# Designing a minibinder against an archaeal sliding clamp

A leucine stands out among the charged side chains of one helix in DNA polymerase sliding clamp 1 from Aeropyrum pernix. That helix and a nearby strand form the site for a 71-residue minibinder. All structures and binding effects here are computed, not measured.

Target: MFRYEAKVFKELVDSVSKILDEGLFIITGEGLRLRGMDPARVALVDIEIPSSSFFDFYMAGDVERVELGVNMETLKGVVARAKKGDQLEVRVREDKVLFIVESVVLRRYLLPNLEVIVDVPEDISLEFDATATVIADVVKKTLRDVELVGDIVEFDAGEDYLSIRSVGPERRRVETRLTRESPALIDLEVKEPATSRYDVGYLKRMLGVAKIAESIELSFSTDKPLKMVFKSPDGSRVTYLLAPSTG

Starting binder: SPPLDVVLTEEQVEEVVRALRDGASAEELRALARELAAQNGGRYQGMRPLEEVFFYDEDGRPVLRVFVPAQ

The predicted pose of the binder on its target:
């Protein structure tokens, strides 16, 4: 059983539902974790909510691990009306799960606990040549600009800058450039210059979760996956990995 | 030749991006940027830019260097 901020959970569910059809939440004494890859195996999502981030978090004394499998579109419907200040209570059983959304009125949803199979490597260790922390709103606006021009975005990091630019037919481009003097660039660590391309549509879907974070940590190497990390003030974390595009 | 330096809001940048998408020439982009910048009337003079946005023509030459103010 756990109780959590319903509005934050809604934002997490909305974001995951754009990547996964079914989700598997693993609940332990440390908190709640969801990991999954989209059907095309291009994008990975990893959500961690520490037990300390919950209003209440309880596991029976002899239970160390609980699995909660859900249809993401159904779960999106459960939390669709969540407002700021609403609480979500979740009680998991072997075959069923009870969701209680506490608002002005109390809404109860009894769903099947699905057997969801997740085929994701347990330990993904990646080293990155460039890592930048950027104001989330700037990343969102930049990707909107890029999407208007084309389907591919190029990330380019040098020692003192991060550039994010469109890639399209011909050489016409729009490029946001951040230097160490730019207020939008909170931090930049570059071990080696890096350039890589990504599908902008996937990134735009992932950015839906930016509502929970003021900044985004972006990590990449030349022609390697992009990692985006979103950290909520409550201590929860959403990590995305996106495979590079050939353009 | 160097790009045209202008100060534009994020909303004005979006207008220029749409013109770029629609195939605006380098001269059309410069003309639009000057028109939009004139609408600002000096409101952003002396402000530190939050970011810089570059626009490039079909030959890969920089046409605009846009300083985007905070807020």
């Amino acid at each position: 059983m756990f109780r959590y901020e319903a509005k934050v959970f809604k934002e997490l569910v909305d974001s995951v539902s754009k990547i996964l059809d079914e989700g598997l939440f693993i609940i332990t004494g440390e908190g709640l974790r969801l990991r999954g890859m989209d059907p095309a195996r291009v994008a990975l999502v990893d959500i961690e909510i520490p037990s300390s981030s919950f209003f209440d978090f309880y596991m029976a004394g002899d239970v160390e691990r609980v699995e909660l499998g859900v249809n993401m579109e159904t779960l999106k419907g459960v939390v669709a009306r969540a407002k700021k200040g609403d609480q979500l209570e979740v009680r998991v059983r072997e075959d069923k799960v009870l969701f209680i959304v506490e608002s002005v009125v109390l809404r109860r949803y009894l769903l099947p606990n699905l057997e969801v199979i997740v085929d994701v490597p347990e330990d993904i260790s990646l080293e990155f040549d460039a890592t930048a922390t950027v104001i989330a709103d700037v990343v969102k606006k930049t990707l909107r600009d890029v999407e208007l021009v084309g389907d591919i975005v190029e990330f380019d990091a040098g020692e003192d800058y991060l550039s994010i630019r469109s890639v399209g037919p011909e050489r016409r481009r729009v490029e946001t450039r951040l230097t160490r003097e730019s207020p939008a660039l909170i931090d930049l660590e570059v071990k080696e210059p890096a350039t890589s391309r990504y599908d902008v549509g996937y990134l735009k879907r992932m950015l839906g979760v930016a509502k929970i974070a003021e900044s985004i940590e972006l990590s990449f190497s030349t022609d390697k996956p992009l990692k985006m990390v979103f950290k909520s003030p409550d201590g929860s974390r959403v990590t995305y990995l996106l495979a590079p595009s050939t353009g | 030749s160097p790009p045209l330096d202008v100060v534009l809001t994020e909303e004005q940048v979006e207008e220029v991006v749409r013109a770029l998408r629609d195939g605006a020439s380098a001269e059309e982009l410069r003309a639009l940027a000057r028109e939009l910048a004139a609408q600002n009337g000096g409101r952003y003079q002396g402000m530190r830019p939050l970011e810089e946005v570059f626009f490039y023509d079909e030959d890969g030459r920089p046409v605009l260097r846009v300083f985007v103010p905070a807020q």

The binder's first helix lies against that leucine, target Leu148, while its second strand pairs with the target backbone at Arg173, Glu175 and Arg177. Residues numbered above 71 always belong to the target. Each variant is built on and compared with the working design, the best so far.

## The paired strand and the helix beside it

Q: Is Phe54Lys+Tyr56Glu a gain or a loss for binding?

A: A large predicted loss. Both original residues hydrogen-bond to the target backbone, with Phe54 resting against Arg177 and Tyr56 against Arg173 and Glu175. Trading both rings for charges may strip away useful packing, but the variant has no reliable modelled position, and neither substitution can be singled out.

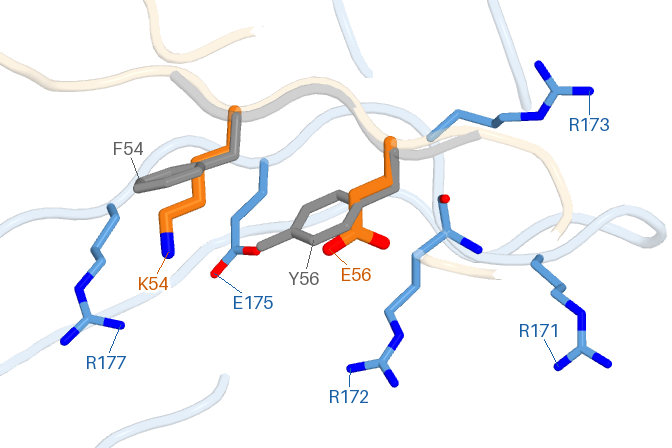
Phe54Lys+Tyr56Glu, with old side chains in gray, new ones in orange, and target residues including Arg173, Glu175 and Arg177 in blue. Here and below, any dashes link polar atoms that lie close in one sampled model; the description keeps to bonds found in a majority of the models.

Q: Would Leu20Trp make binding worse or better?

A: Neither, by prediction, so leucine stays. Binder Leu20, on the first helix, touches target Arg172 and Arg173. Tryptophan still leans on Arg172 and makes hydrogen bonds to both, while binder Arg48 loses its bond to Glu181. There seems to be room for a larger side chain but no reward.

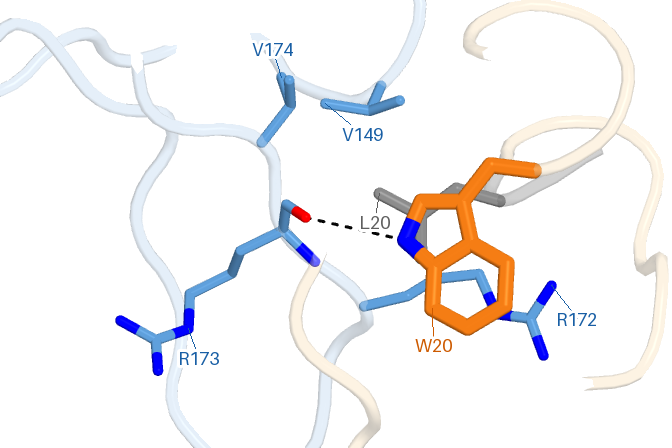
Leu20Trp with target Val149, Arg172, Arg173 and Val174.

Q: Is Arg21Leu+Leu50Pro+Glu52Gln a better binder than the working design?

A: No, it is predicted to be far poorer. Originally, Arg21 meets target Leu148, Leu50 nestles among Val138, Pro183 and Ala184, and Glu52 pairs with the Arg177 backbone. The variant cannot be placed with confidence. Proline lacks a backbone NH and often distorts strands, making it a suspect, though it is not tested alone.

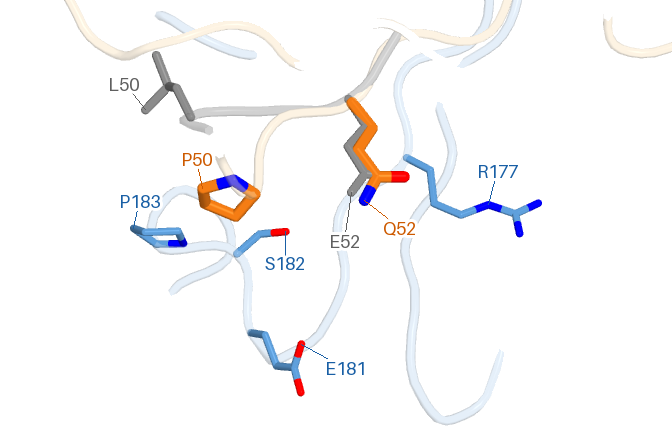
Leu50Pro+Glu52Gln with target Arg177, Glu181 and Pro183, the old binder overlaid on the new pose.

Q: Does Tyr56Trp retain less affinity than the working design?

A: No, it is expected to retain about the same, and tyrosine stays. Tryptophan keeps the strand's backbone bond to target Arg173 and still covers Arg173 and Glu175, but loses tyrosine's hydrogen bond to Glu175. This suggests that a broad ring matters more than that bond.

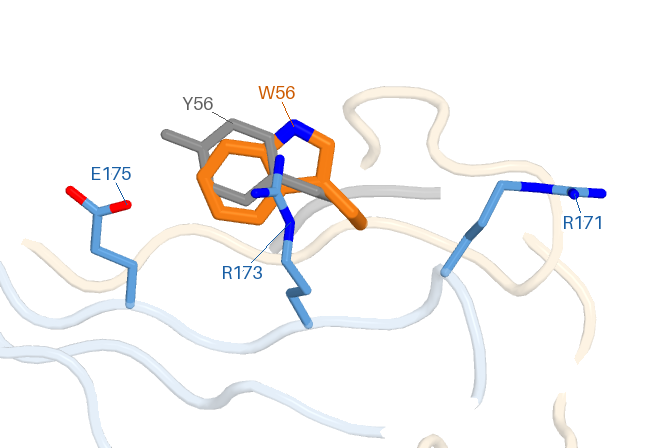
Tyr56Trp with target Arg171, Arg173 and Glu175.

Q: Should I worry about what Val53Thr does to binding?

A: Yes, binding is predicted to worsen. Either residue only grazes target Val174, Glu175 and Thr176, so direct contacts explain little. Elsewhere, binder Glu14 loses its salt bridge to Arg144. Replacing a methyl with a hydroxyl may alter how the binder's strand and helix sit together.

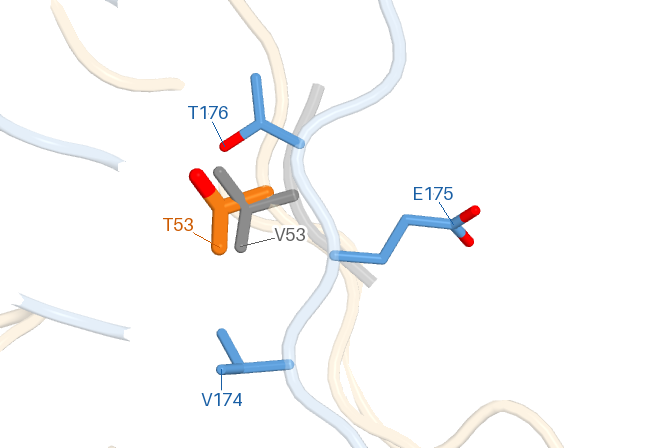
Val53Thr with target Val174, Glu175 and Thr176.

Q: Would you call Phe55Val+Asp57Gln a gain or a loss?

A: A large loss in the model. On the strand, Phe55 makes a hydrophobic contact with target Val174, while Asp57 in the following loop hardly reaches Arg171 and Arg172. No dependable arrangement emerges for the variant. Losing the ring is a plausible cause, but the substitutions are not separated.

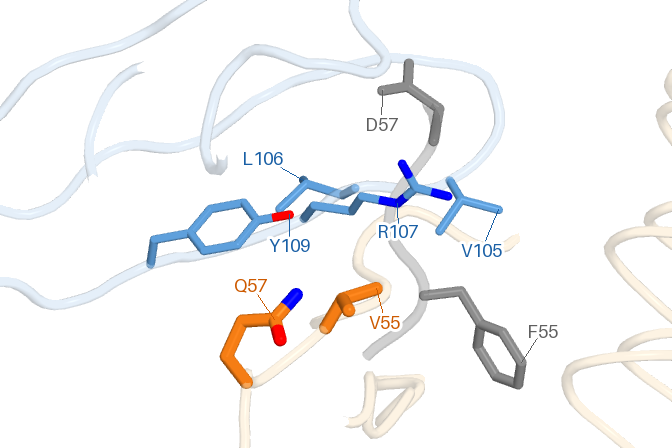
Phe55Val+Asp57Gln with target Val105, Leu106, Arg107 and Tyr109, the old binder overlaid on the new pose.

Q: Hypothetically, would Phe54Met make binding worse or better?

A: Worse, according to the prediction. Methionine preserves both the backbone pairing with target Glu175 and the contact with Arg177, and binder Glu52 even gains a salt bridge to Arg177. These contacts do not explain the decline.

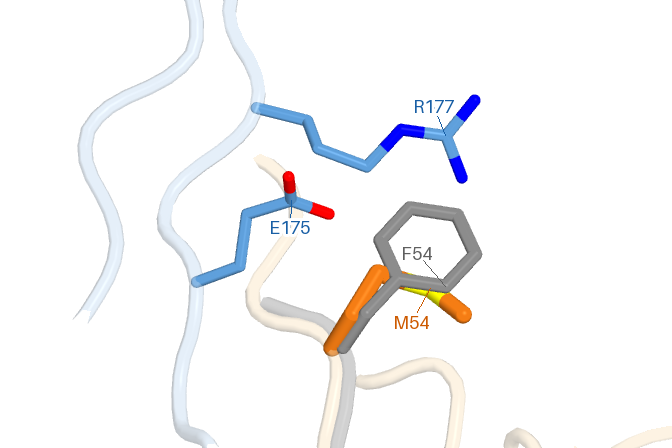
Phe54Met with target Glu175 and Arg177.

Q: Could you check whether Val17Asn+Glu51Thr+Phe54Ala is the better binder?

A: It is computed to be a poorer one. On the helix, Asn17 trades valine's packing against target Asp145 for a hydrogen bond to its backbone. On the strand, Thr51 adds Val138 and Leu178 to the existing Thr176 contact, while Ala54 keeps its backbone pairing but no longer reaches Arg177. Lost packing may outweigh the gains, though no single substitution can be blamed.

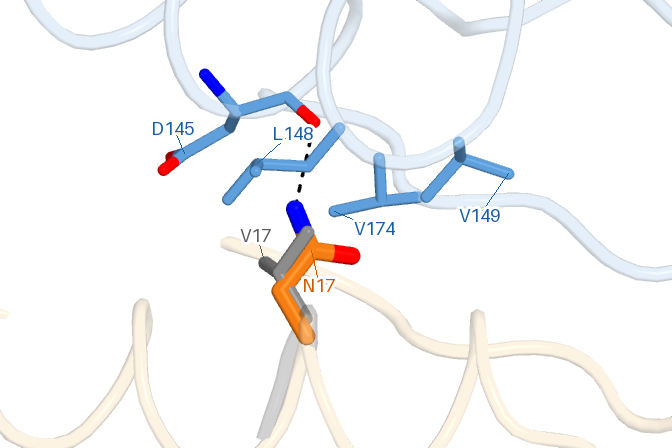
Val17Asn with target Asp145, Leu148, Val149 and Val174.

## Where helix meets helix

Q: Does Glu10Lys hold less affinity than the working design, still the starting sequence?

A: No, it is predicted to hold more, and it is carried forward. Like glutamate, Lys10 lies against target Lys141, but it also forms a salt bridge with Asp137. The benefit could come from that bridge or simply from removing a negative charge near Asp137.

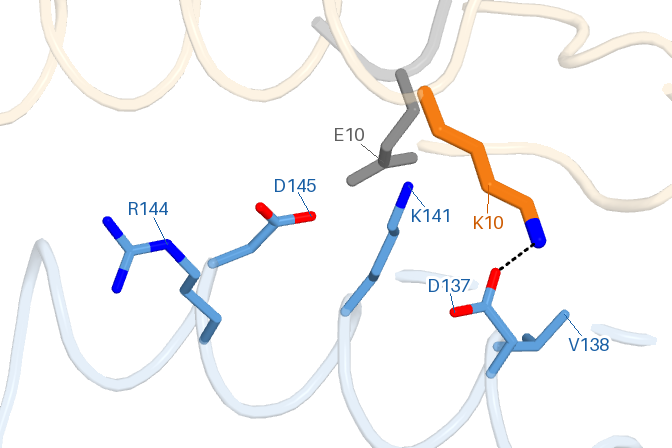
Glu10Lys with target Asp137, Lys141 and Arg144.

Q: Is Val17Arg any cause for concern?

A: Yes, binding is predicted to worsen sharply. Binder Val17 fits against target Asp145 and Leu148. Arginine might seem a natural partner for the aspartate, yet the model finds no convincing placement for this binder. The space between the helices is probably too tight for a long, charged side chain.

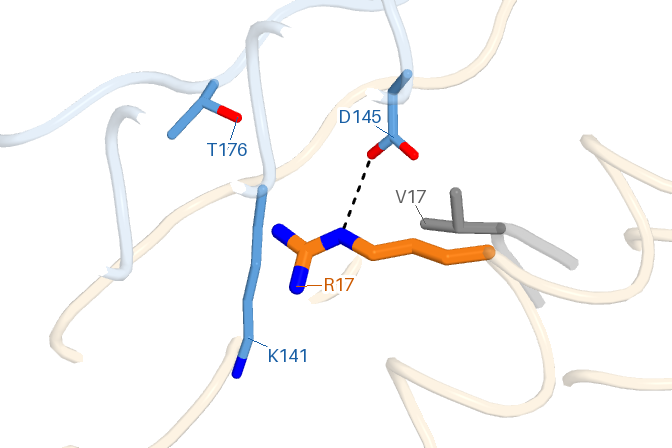
Val17Arg with target Lys141, Asp145 and Thr176, the old binder overlaid on the new pose.

Q: In your view, is Val13Tyr a gain or a loss?

A: A large computed loss. Valine scarcely reaches target Asp145, whereas tyrosine presses against it and hydrogen-bonds to it. However, binder Val17 loses Asp145 and Leu148, and Lys10 loses Lys141. The bulky ring appears to win its own contacts by displacing the helix.

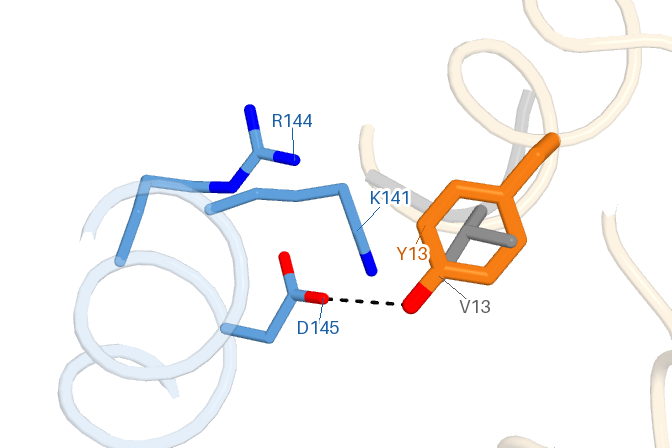
Val13Tyr with target Lys141, Arg144 and Asp145.

Q: Would Lys10Ala+Val17Ala leave binding worse or better?

A: Better, by prediction, and both enter the working design. Ala10 gives up the salt bridge to target Asp137 but still touches Lys141, and Ala17 retains valine's contacts with Asp145 and Leu148. The bridge therefore seems dispensable. Alanine's small size and preference for helices may help at either position.

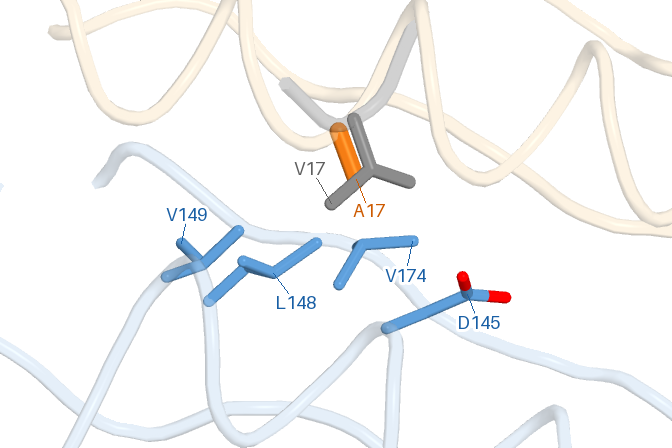
Val17Ala with target Asp145, Leu148, Val149 and Val174.

Q: Is the Glu11Asp version a better binder than the working design?

A: Yes, it is predicted to be slightly better, and it is kept. Glu11 only brushes target Lys141, while the shorter aspartate forms a salt bridge with Arg144. The backbone of binder Ala10 also bonds to that arginine. The small margin suggests that these contacts add little.

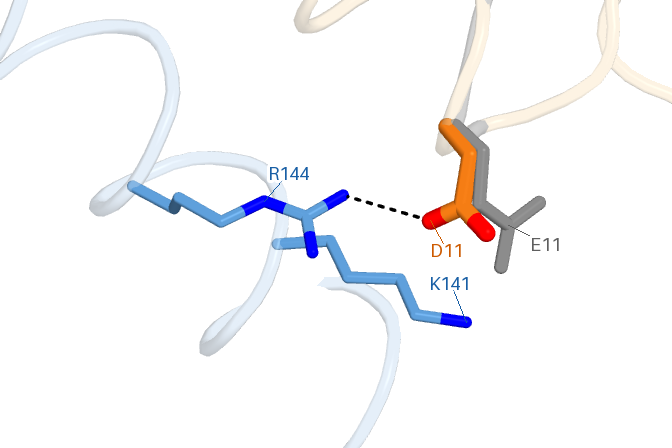
Glu11Asp with target Lys141 and Arg144.

## The strand, the helix and their charged edges

Q: Does Pro49Val+Glu51Ala+Phe67Leu retain less affinity than the working design?

A: No, it is expected to hold more, and all three are carried forward. Loop position 49 skims target Pro183 before and after, and position 67, on the third strand, makes no lasting target contact. Glu51, by now lying against Val138, Thr176 and Leu178, becomes an alanine that hardly meets the target.

Its neighbors gain contacts: Leu50 hydrogen-bonds through its backbone to target Ser182, Glu52 forms a salt bridge with Arg177, and Val53 settles against Thr176. Removing a charge from a largely nonpolar patch may let the strand sit closer, although the credit cannot be divided among the three.

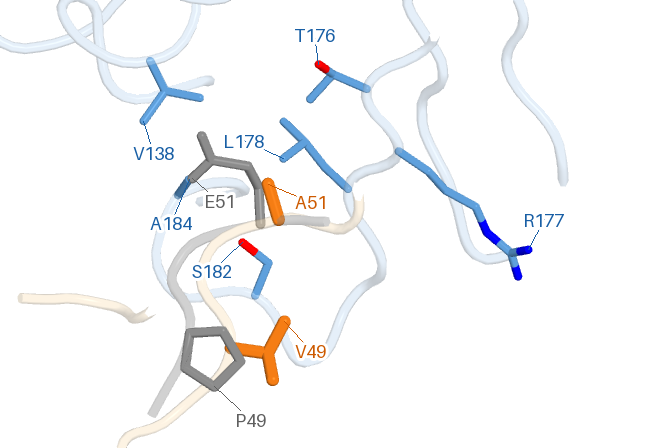
Pro49Val+Glu51Ala with target Val138, Thr176, Leu178 and Ser182.

Q: Should I be concerned about binding with Asp11Trp?

A: No, it is predicted to leave binding about the same, so aspartate stays. The salt bridge to target Arg144 disappears, and tryptophan finds no stable partner. Binder Ala10 and Leu20 regain contact with Lys141 and Arg173, respectively. Either these compensate or position 11 contributes little.

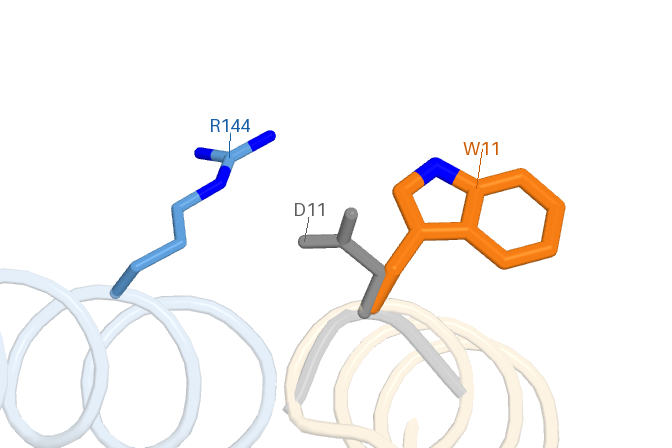
Asp11Trp with target Arg144.

Q: Is Ala17Val a gain or a loss?

A: Seemingly neither; the model calls it a wash, and alanine stays. Ala17 now touches only target Asp145, and valine restores contact with Leu148. Either small side chain appears to fit. This hints that Lys10Ala drove the earlier paired gain, though the binder has since changed elsewhere.

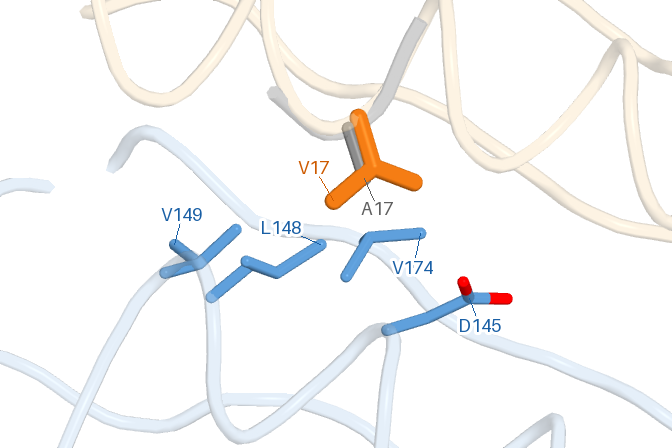
Ala17Val with target Asp145, Leu148, Val149 and Val174.

Q: Would Glu52Asp make this binder worse or better?

A: Neither, as computed, and glutamate stays. The shorter acid loses both the packing and the salt bridge with target Arg177 but keeps the backbone hydrogen bond. Strand pairing is probably this position's main contribution.

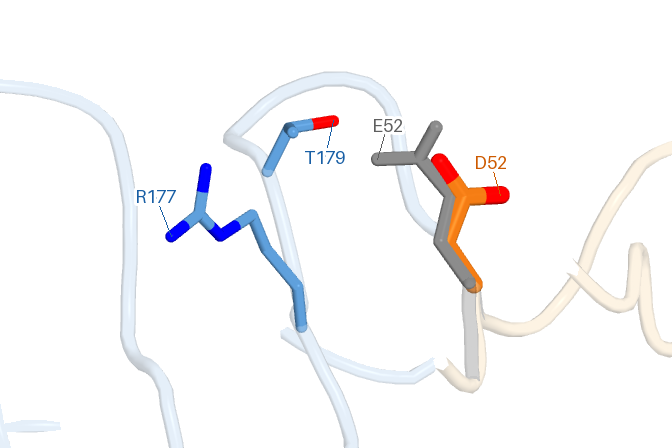
Glu52Asp with target Arg177 and Thr179.

Q: Is Phe54Lys alone a better binder than the working design?

A: No, they are predicted to be on par, and phenylalanine stays. Lysine keeps the backbone bond to target Glu175 while losing the ring's contact with Arg177. That points to Tyr56Glu, or the combination, as the problem in Phe54Lys+Tyr56Glu, although the present design may simply be more tolerant.

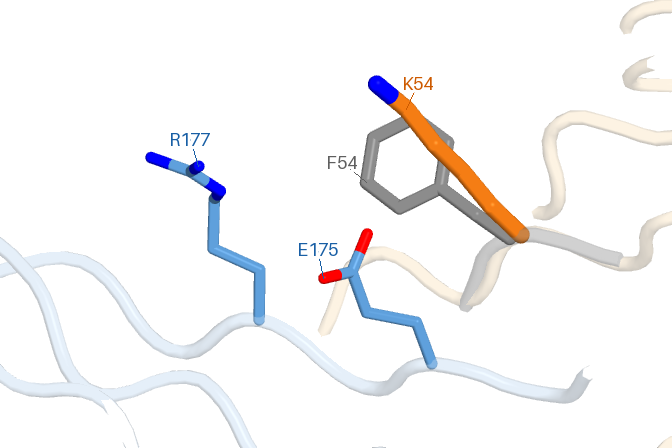
Phe54Lys with target Glu175 and Arg177.

Q: Does Asp11Glu retain less affinity than the working design?

A: No, its predicted affinity is about the same, and aspartate stays. The longer acid moves its salt bridge from target Arg144 to Lys141, a turn away on the same helix. This reversal suggests that aspartate's earlier advantage is marginal or depends on the surrounding sequence.

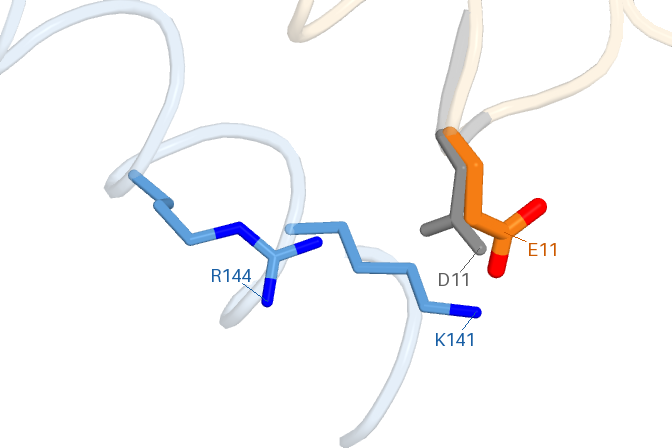
Asp11Glu with target Lys141 and Arg144.

## The whole interface

The best design carries Glu10Ala+Glu11Asp+Val17Ala+Pro49Val+Glu51Ala+Phe67Leu. It is predicted to bind far better than the starting design, and its interface is modelled with confidence.

Final binder: SPPLDVVLTADQVEEVARALRDGASAEELRALARELAAQNGGRYQGMRVLAEVFFYDEDGRPVLRVLVPAQ

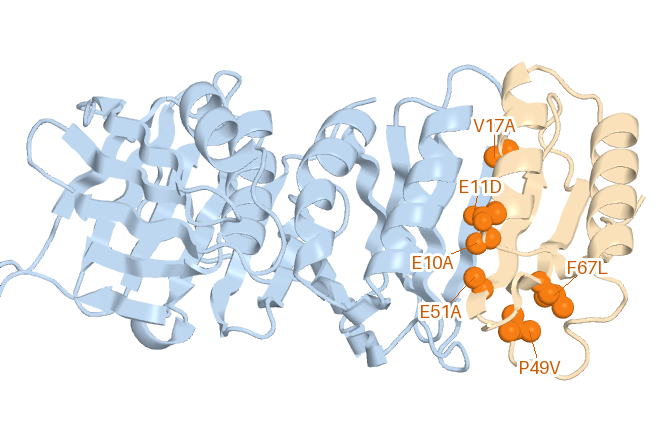
The final complex, with the target in pale blue, the binder in pale orange and side chains that differ from the start as orange spheres.

The predictions favor a binder strand whose backbone at positions 52, 54 and 56 pairs with target Arg177, Glu175 and Arg173. Position 52 accepts either acid, and position 56 accepts tyrosine or tryptophan. Position 54 follows no simple rule: phenylalanine beats methionine in one setting and ties with lysine in another. Leu50 and Phe55 supply hydrophobic contacts with target Val138 and Val174 and seem worth keeping, though neither is tested alone. Position 53 prefers valine to polar threonine, and alanine at 51 is favored in company with Val49 and Leu67.

On the binder helix, the predictions favor compact side chains facing target Asp145: valine at 13, and alanine or valine at 17. Position 10 does better without glutamate, while position 11 is permissive. Glu14 pairs with target Arg144, Arg18 and Arg21 lie against Leu148, and a large hydrophobic residue at 20 meets Arg172. By these predictions, the things to avoid are bulk between the helices and, less certainly, proline at 50 or loss of the rings at 55 and 56. An added salt bridge or hydrogen bond does not by itself signal better predicted binding.